# Fitting a minibinder to primosomal replication protein N

How can a small helical protein grip a surface that mixes oily side chains with exposed charges? Nonpolar groups favor burial, while charged groups give up water reluctantly unless they find a partner. This site on primosomal replication protein N, from Pseudomonadota, poses both demands.

Target sequence, possibly a single domain: MEGRVLANDGLRRTPAGLASLNLRLGHESPQREAGHERKVQCELEAVAYGDPAMRLAALTEGATVGLAGFLERKSLRDPRPILHITEFEIKE

Starting binder, 93 residues: SRRLLERVRGMSPVRATDYLYDLHKAYGRRTFGSEELARRFAFAVMEEMINELIRALKTKDPGERARRLLAALDRMEVVMKRKEAAMRARLAQ

Predicted complex (target, then binder):
């Protein structure tokens, strides 16, 4: 998907010493549904670990990035989705 | 270094930090002979420097940005040498 960076929490370490990065992403796209065009808008939280976290750490608010990965719940008690980034392309 | 400044001053923050991270990994591979040690070395340097680098690269005034970036790159060289020495000391144990 493509997303626009709404927030970048900055580079952190996990308790195990692994680099981590949390982002909030905005998505807006034109879609067709039942023969009609519509604009869709949403926000999604994302996380990266290791090399992806290092490489994405300098993303600024407003930057556009192409992202791929998997969705998972934030925690056992929080079913809201977070995207675990495994592939990315920085569009600038 | 001034050569390094000229190389990165026109890059976006993401491209510049990505370039610098890879540069330190290349140095680490030559210095320590393994990809894992190279990654640890480069991360140690960049973790200490990344916030200063980002602030410098985001500075809007071109003269101030160049000055701050040069200062950050000079400090990063010092940090790099310290991290190299620390890693060598651990490997000798």
């Amino acid at each position: 998907m493509e997303g626009r960076v709404l927030a970048n929490d900055g580079l952190r370490r996990t308790p195990a010493g692994l680099a981590s990065l949390n982002l909030r992403l905005g998505h807006e796209s034109p879609q067709r549904e039942a023969g009609h065009e519509r604009k869709v808008q949403c926000e999604l939280e994302a996380v990266a670990y290791g090399d992806p976290a290092m490489r994405l750490a300098a993303l600024t608010e407003g930057a556009t990035v192409g992202l791929a990965g998997f969705l998972e719940r934030k925690s056992l008690r929080d079913p809201r989705p977070i995207l675990h980034i495994t592939e990315f392309e920085i569009k600038e | 270094s001034r050569r390094l400044l000229e190389r990165v001053r026109g890059m976006s923050p993401v491209r510049a930090t990505d370039y610098l991270y890879d540069l330190h990994k290349a140095y680490g591979r030559r210095t320590f002979g393994s990809e894992e040690l190279a990654r640890r070395f480069a991360f140690a340097v960049m973790e200490e420097m990344i916030n200063e680098l980002i602030r410098a690269l985001k500075t809007k005034d071109p003269g101030e940005r160049a000055r701050r970036l040069l200062a950050a790159l000079d400090r990063m060289e010092v940090v790099m040498k310290r991290k190299e020495a620390a890693m060598r000391a651990r490997l000798a144990q």

The binder's second and third helices face a target helix running through Asp51, Met54 and Arg55, along with neighboring loops and strands. All structures and binding effects here are model predictions, not experimental findings. Each variant mutates the running best, initially the starting binder, and is compared with it.

## Pro13→Lys/Phe43→Leu/Ile54→Thr

Problem: Is predicted binding lost with Pro13→Lys/Phe43→Leu/Ile54→Thr?

Solution: Yes, it declines, and no reliable pose emerges. Binder Phe43 packs against target Leu11, Arg13, Ala19 and Met54, binder Ile54 against target Ala58, and binder Pro13 only grazes the site. Leucine and threonine offer less nonpolar surface, a plausible cost, though the mutations are not separated.

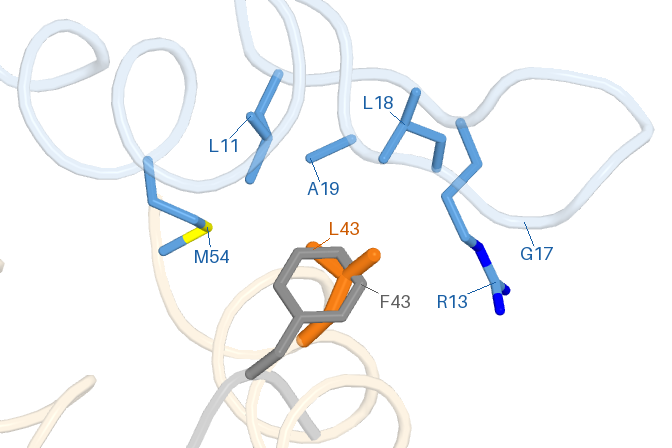
Phe43→Leu near target Leu11, Arg13, Ala19 and Met54, with the old side chain gray, the new one orange and target residues blue. In every panel, a dashed line is a polar contact in that particular model; the description keeps to bonds found in a majority of the models.

## Ile50→Glu/Lys58→Leu

Problem: Is Ile50→Glu/Lys58→Leu bad news for modelled binding?

Solution: Yes, it is bad news, and the placement becomes uncertain. In the third helix, binder Ile50 rests on target Met54 and binder Lys58 on target Thr60. Burying glutamate beside methionine may be expensive, but Leu58 could contribute too.

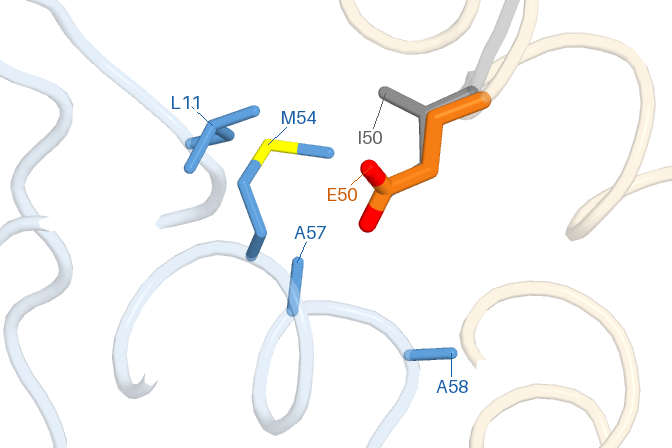
Ile50→Glu, laid onto the earlier pose, near target Leu11, Met54, Ala57 and Ala58.

## Asp18→Lys

Problem: In which direction does Asp18→Lys shift predicted affinity?

Solution: Downward, with no dependable pose. Binder Asp18, in the second helix, forms a salt bridge with target Arg55. Lysine presumably turns that attraction into repulsion.

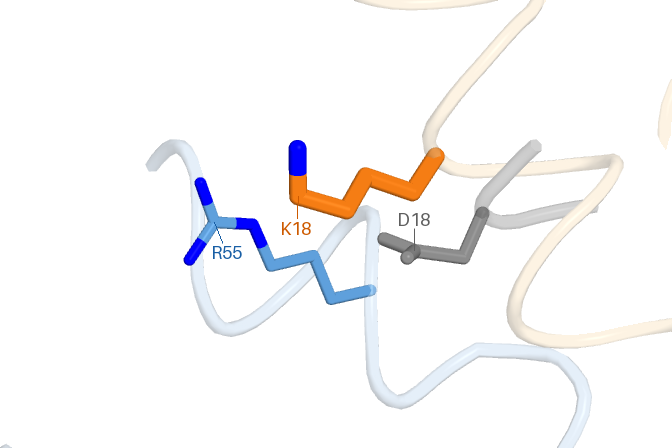
Asp18→Lys beside target Arg55.

## Ser12→Asp/Phe43→Tyr

Problem: Is computed binding lower or higher after Ser12→Asp/Phe43→Tyr?

Solution: Lower, and the docking is unresolved. Binder Ser12, in a loop, hydrogen-bonds to target Glu92, which aspartate could repel. Tyrosine adds a hydroxyl to the binder's snug ring at 43. Either might be responsible.

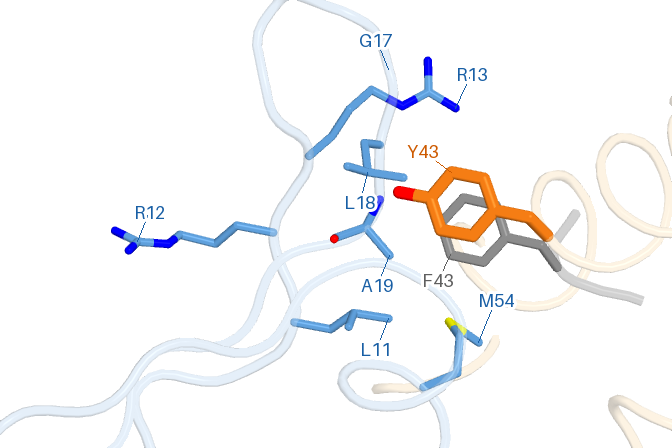
Phe43→Tyr among target Leu11, Arg13, Ala19 and Met54.

## Glu47→Ile

Problem: Does Glu47→Ile undermine the running best's predicted binding?

Solution: No, it keeps pace, and the running best stays. In the third helix, binder Glu47 forms a salt bridge with target Arg13; isoleucine instead packs against target Leu11, Arg13 and Ala19. Other contacts shift, and binder Ser12 loses its hydrogen bond. The new packing apparently offsets the losses.

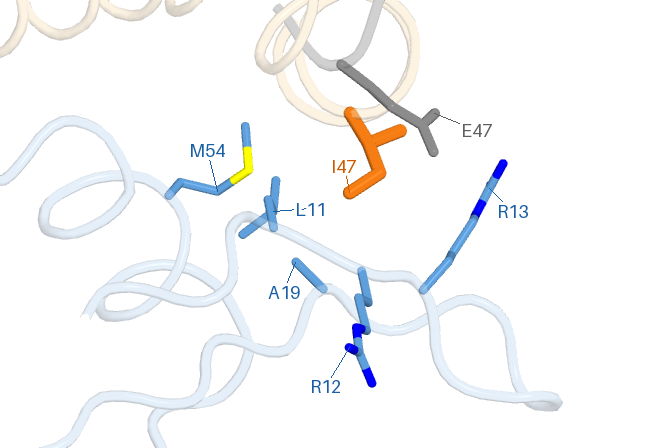
Glu47→Ile near target Leu11, Arg13 and Ala19.

## Glu47→Tyr

Problem: Does Glu47→Tyr strengthen predicted binding?

Solution: Yes, greatly, and this becomes the running best. Tyrosine gives up the salt bridge but lies against target Leu11, Arg12 and Arg13, while binder Ile50 also reaches target Leu11. A broad ring probably suits leucine and the long arginine side chains better than compact isoleucine does.

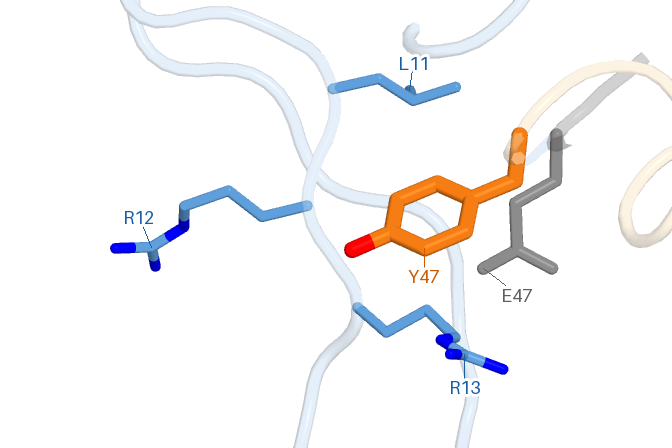
Glu47→Tyr beside target Leu11, Arg12 and Arg13.

## Val14→Ala/Arg39→Met

Problem: Does Val14→Ala/Arg39→Met cost predicted binding?

Solution: Yes, binding declines. Binder Val14 packs against target Ala58 and Leu59, whereas alanine only brushes target Ala58 and Ile90. Binder residue 39 hardly meets target Asp51 in either form, so lost valine packing is the likelier cause.

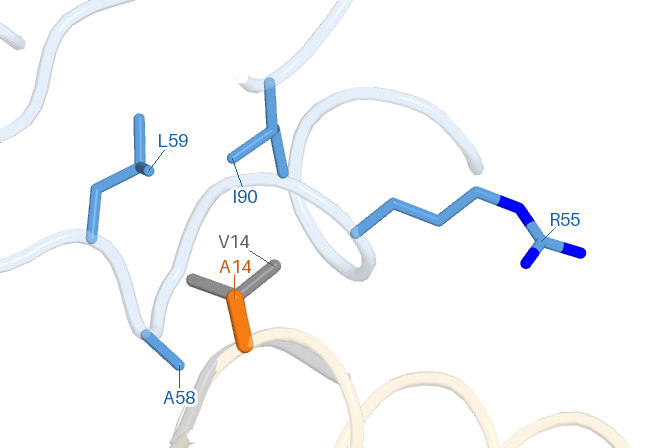
Val14→Ala near target Ala58, Leu59 and Ile90.

## Tyr47→Glu/Ile54→Arg

Problem: May I ask whether Tyr47→Glu/Ile54→Arg is bad news for expected binding?

Solution: Yes, very bad news, leaving no trustworthy pose. Glutamate removes the binder's ring from target Leu11, Arg12 and Arg13. Arginine puts a charge where binder Ile54 covers target Ala58, possibly compounding the loss.

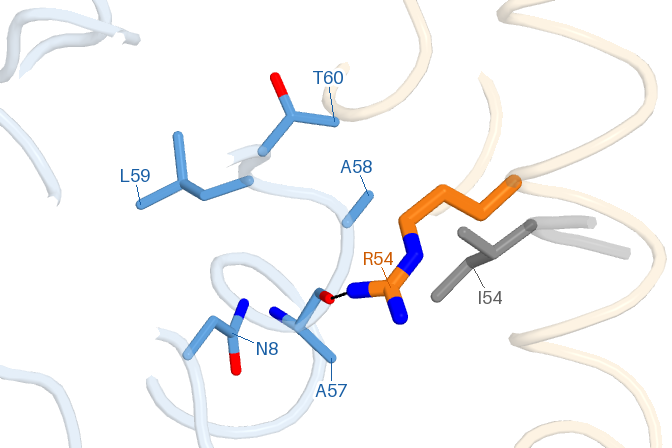
Ile54→Arg near target Ala57, Ala58, Leu59 and Thr60.

## Phe43→Trp

Problem: Which way does Phe43→Trp move predicted affinity?

Solution: Sharply downward, and the binder cannot be placed reliably. The space that binder Phe43 fills among target Leu11, Arg13, Ala19 and Met54 may not accommodate a double ring. Together with the leucine and tyrosine variants, which carry other mutations, this suggests a close fit for phenylalanine.

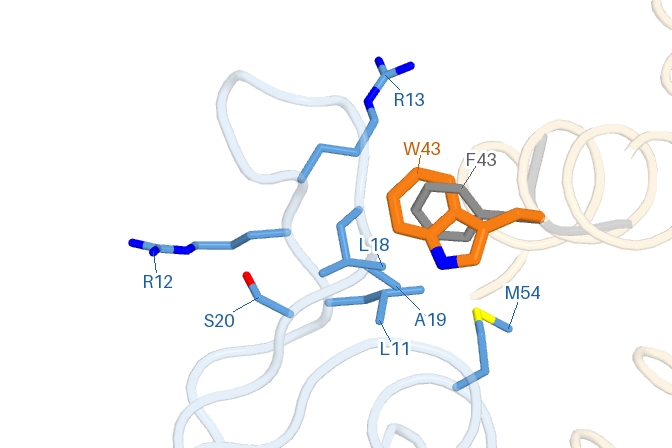
Phe43→Trp, laid onto the earlier pose, near target Leu11, Arg13, Ala19 and Met54.

## Arg15→Lys/Thr17→Phe

Problem: Is modelled binding lower or higher after Arg15→Lys/Thr17→Phe?

Solution: Higher, and both mutations carry forward. Binder Thr17 touches only target Ala58; phenylalanine spans target Met54, Ala57 and Ala58, and binder Ile50 now meets target Ala57. Binder residue 15 goes from no steady contact to skimming target Glu92. Wider nonpolar coverage seems the likelier benefit, though it is not isolated.

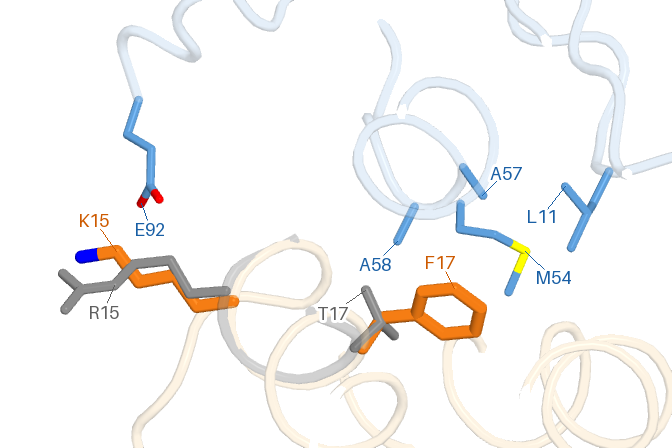
Thr17→Phe and Arg15→Lys with target Met54, Ala57, Ala58 and Glu92.

## Asp22→Lys/Lys25→Arg

Problem: Does Asp22→Lys/Lys25→Arg undermine what the running best does well in the model?

Solution: No, it builds on it and becomes the running best. Binder Arg25 keeps lysine's salt bridge to target Asp51 without its unfavorable closeness to target Arg55. Binder Pro13 and Val14 gain packing on target Thr60 and Leu56, respectively. Yet binder Lys22 trades a salt bridge with target Arg55 for packing against that like charge, so the contacts explain the gain only partly.

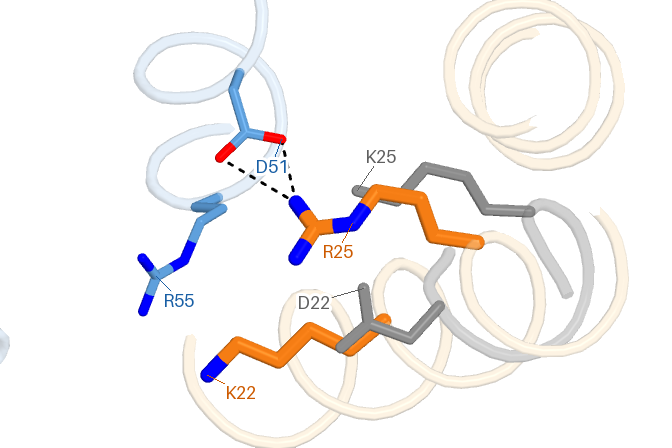
Lys25→Arg and Asp22→Lys beside target Asp51 and Arg55.

## Lys15→Arg/Phe17→Tyr

Problem: Does Lys15→Arg/Phe17→Tyr strengthen computed binding?

Solution: No, it gets much weaker. Binder residue 15 moves from packing against target Glu92 to a salt bridge, and binder Tyr17 keeps phenylalanine's contacts with target Met54, Ala57 and Ala58. These contacts do not explain the drop; a hydroxyl buried without a partner is one possibility.

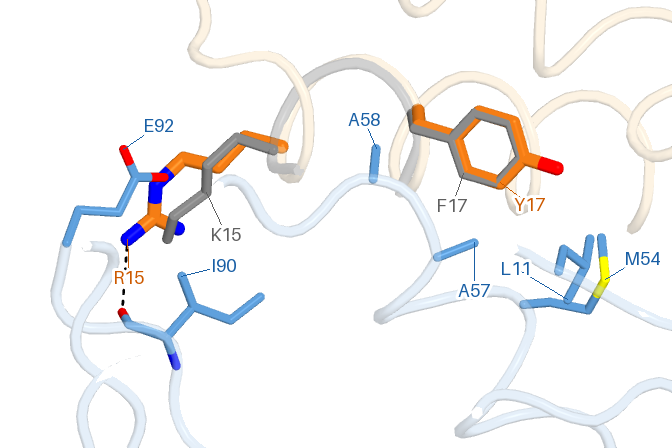
Phe17→Tyr and Lys15→Arg with target Met54, Ala57, Ala58 and Glu92.

## Phe17→Tyr/Tyr21→Ser/Met46→Asn

Problem: Is predicted binding lost with Phe17→Tyr/Tyr21→Ser/Met46→Asn?

Solution: Yes, it falls steeply, and no clear pose remains. All three original binder residues pack against target Met54. Binder Tyr21 also hydrogen-bonds to target Asp51 and leans on target Arg55. Smaller or more polar replacements probably disrupt this cluster, in unknown shares.

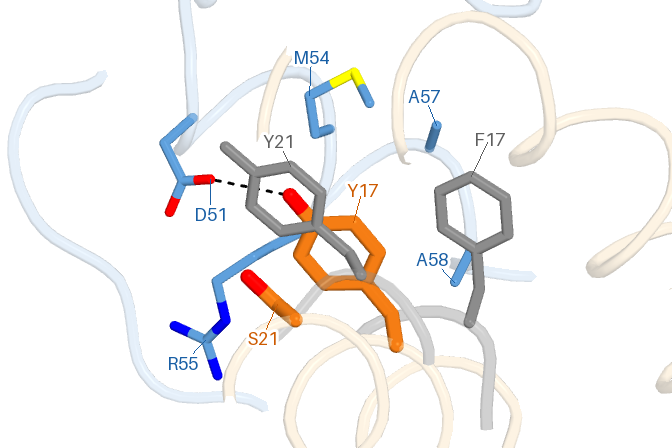
Phe17→Tyr and Tyr21→Ser near target Asp51, Met54, Arg55 and Ala58.

## Pro13→Arg/Tyr47→Gln

Problem: Is Pro13→Arg/Tyr47→Gln bad news for predicted binding?

Solution: Yes, very bad news. Binder residue 13 swaps packing on target Thr60 for a hydrogen bond, and binder residue 47 swaps packing on target Leu11 and Arg12 for a bond to that leucine's backbone. Binder Arg39 gains a salt bridge to target Asp51, but binder Arg40 approaches the like-charged target Arg13. The polar gains apparently cannot repay the lost packing.

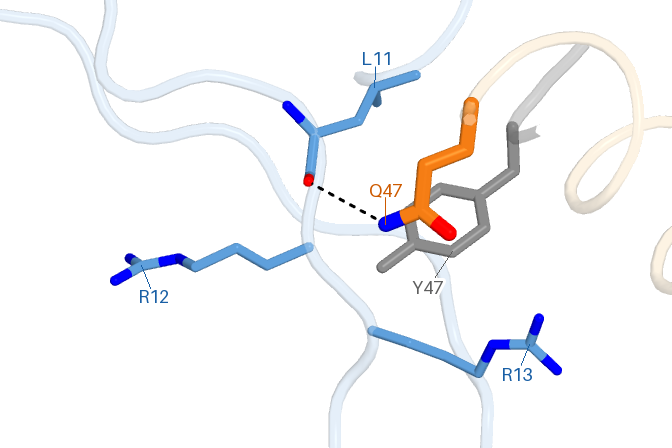
Tyr47→Gln beside target Leu11, Arg12 and Arg13.

## Lys15→Arg/Ile50→Trp/Lys58→Arg

Problem: In which direction does Lys15→Arg/Ile50→Trp/Lys58→Arg shift expected affinity?

Solution: Upward, and all three carry forward. Binder Trp50 extends isoleucine's coverage of target Leu11 and Ala57 to target Gly10 and Ala58, small residues that plausibly leave room for it. Binder Arg15 adds a salt bridge to target Glu92 and a hydrogen bond to the backbone of target Ile90. Binder residue 58 leaves target Thr60 and just grazes target Leu59. No mutation earns sole credit, but the result casts more suspicion on Tyr17 in its earlier pairing with Arg15.

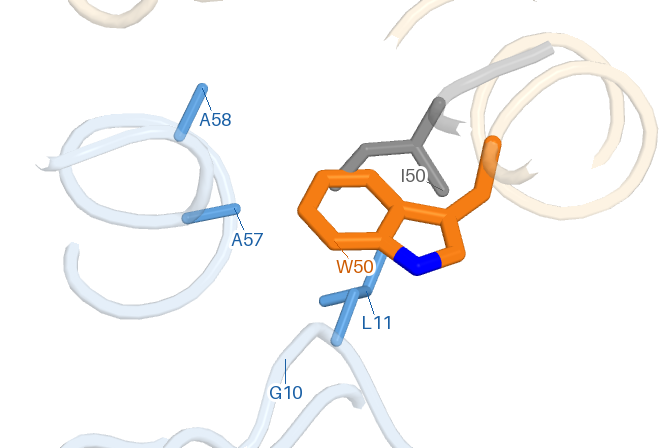
Ile50→Trp near target Gly10, Leu11, Ala57 and Ala58.

## Ser12→Gln/Trp50→Leu

Problem: Is predicted binding lower or higher after Ser12→Gln/Trp50→Leu?

Solution: Lower. Binder Gln12 lacks serine's hydrogen bond to target Glu92, and binder Leu50 keeps only target Leu11 among tryptophan's partners. Both losses may matter, despite binder Arg58 gaining a bond to the backbone of target Leu59.

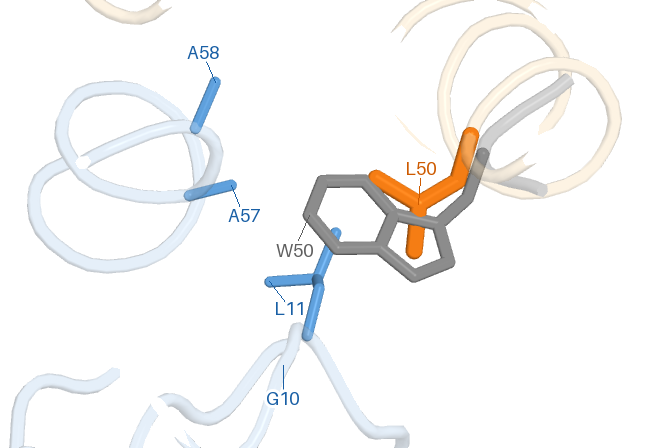
Trp50→Leu near target Gly10, Leu11, Ala57 and Ala58.

## Ser12→Arg/Arg15→Ser/Phe17→Trp

Problem: Does Ser12→Arg/Arg15→Ser/Phe17→Trp undermine the running best's modelled binding?

Solution: Yes, it does. Binder Arg12 takes over the salt bridge to target Glu92, while binder Ser15 loses arginine's hold on target Ile90 and Glu92. Binder Trp17 adds contacts with target Leu11 and the backbone of target Met54, but binder Trp50 loses target Ala58. The two large rings may compete, although the cause is not isolated.

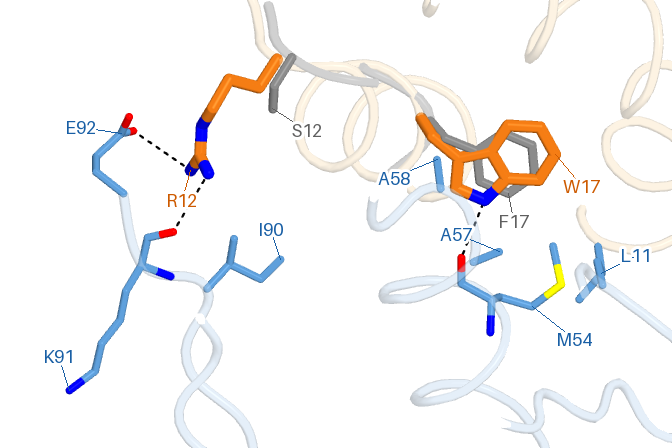
Phe17→Trp and Ser12→Arg with target Leu11, Met54, Ala58 and Glu92.

## What the target wants

The best design overall is the Lys15→Arg/Ile50→Trp/Lys58→Arg variant, which inherits Tyr47, Phe17, Lys22 and Arg25. It is predicted to bind far better than the start, with a confidently modelled interface.

Final binder: SRRLLERVRGMSPVRAFDYLYKLHRAYGRRTFGSEELARRFAFAVMYEMWNELIRALRTKDPGERARRLLAALDRMEVVMKRKEAAMRARLAQ

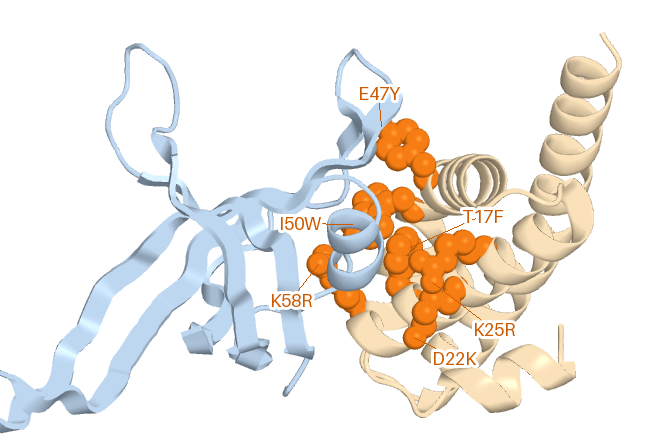
The final complex, with the target pale blue, the binder pale orange and side chains that differ from the start as orange spheres.

The predictions favor an aromatic core in the binder: Phe17 and Trp50 over target Ala57 and Ala58, Tyr47 along target Leu11, Arg12 and Arg13, and Phe43 and Tyr21 against target Met54. Binder Val14, Met46 and Ile54 supply nonpolar support.

Around this core, they favor an acid at binder position 18 for target Arg55, arginine at binder position 25 for target Asp51, and binder Ser12 and Arg15 for target Glu92.

They disfavor a positive charge at binder position 18 and tryptophan at 43. Less certainly, since those mutations come in groups, they disfavor tyrosine at 17 or 43, charges at 50 or 54, and trading the core's packing for small or polar side chains.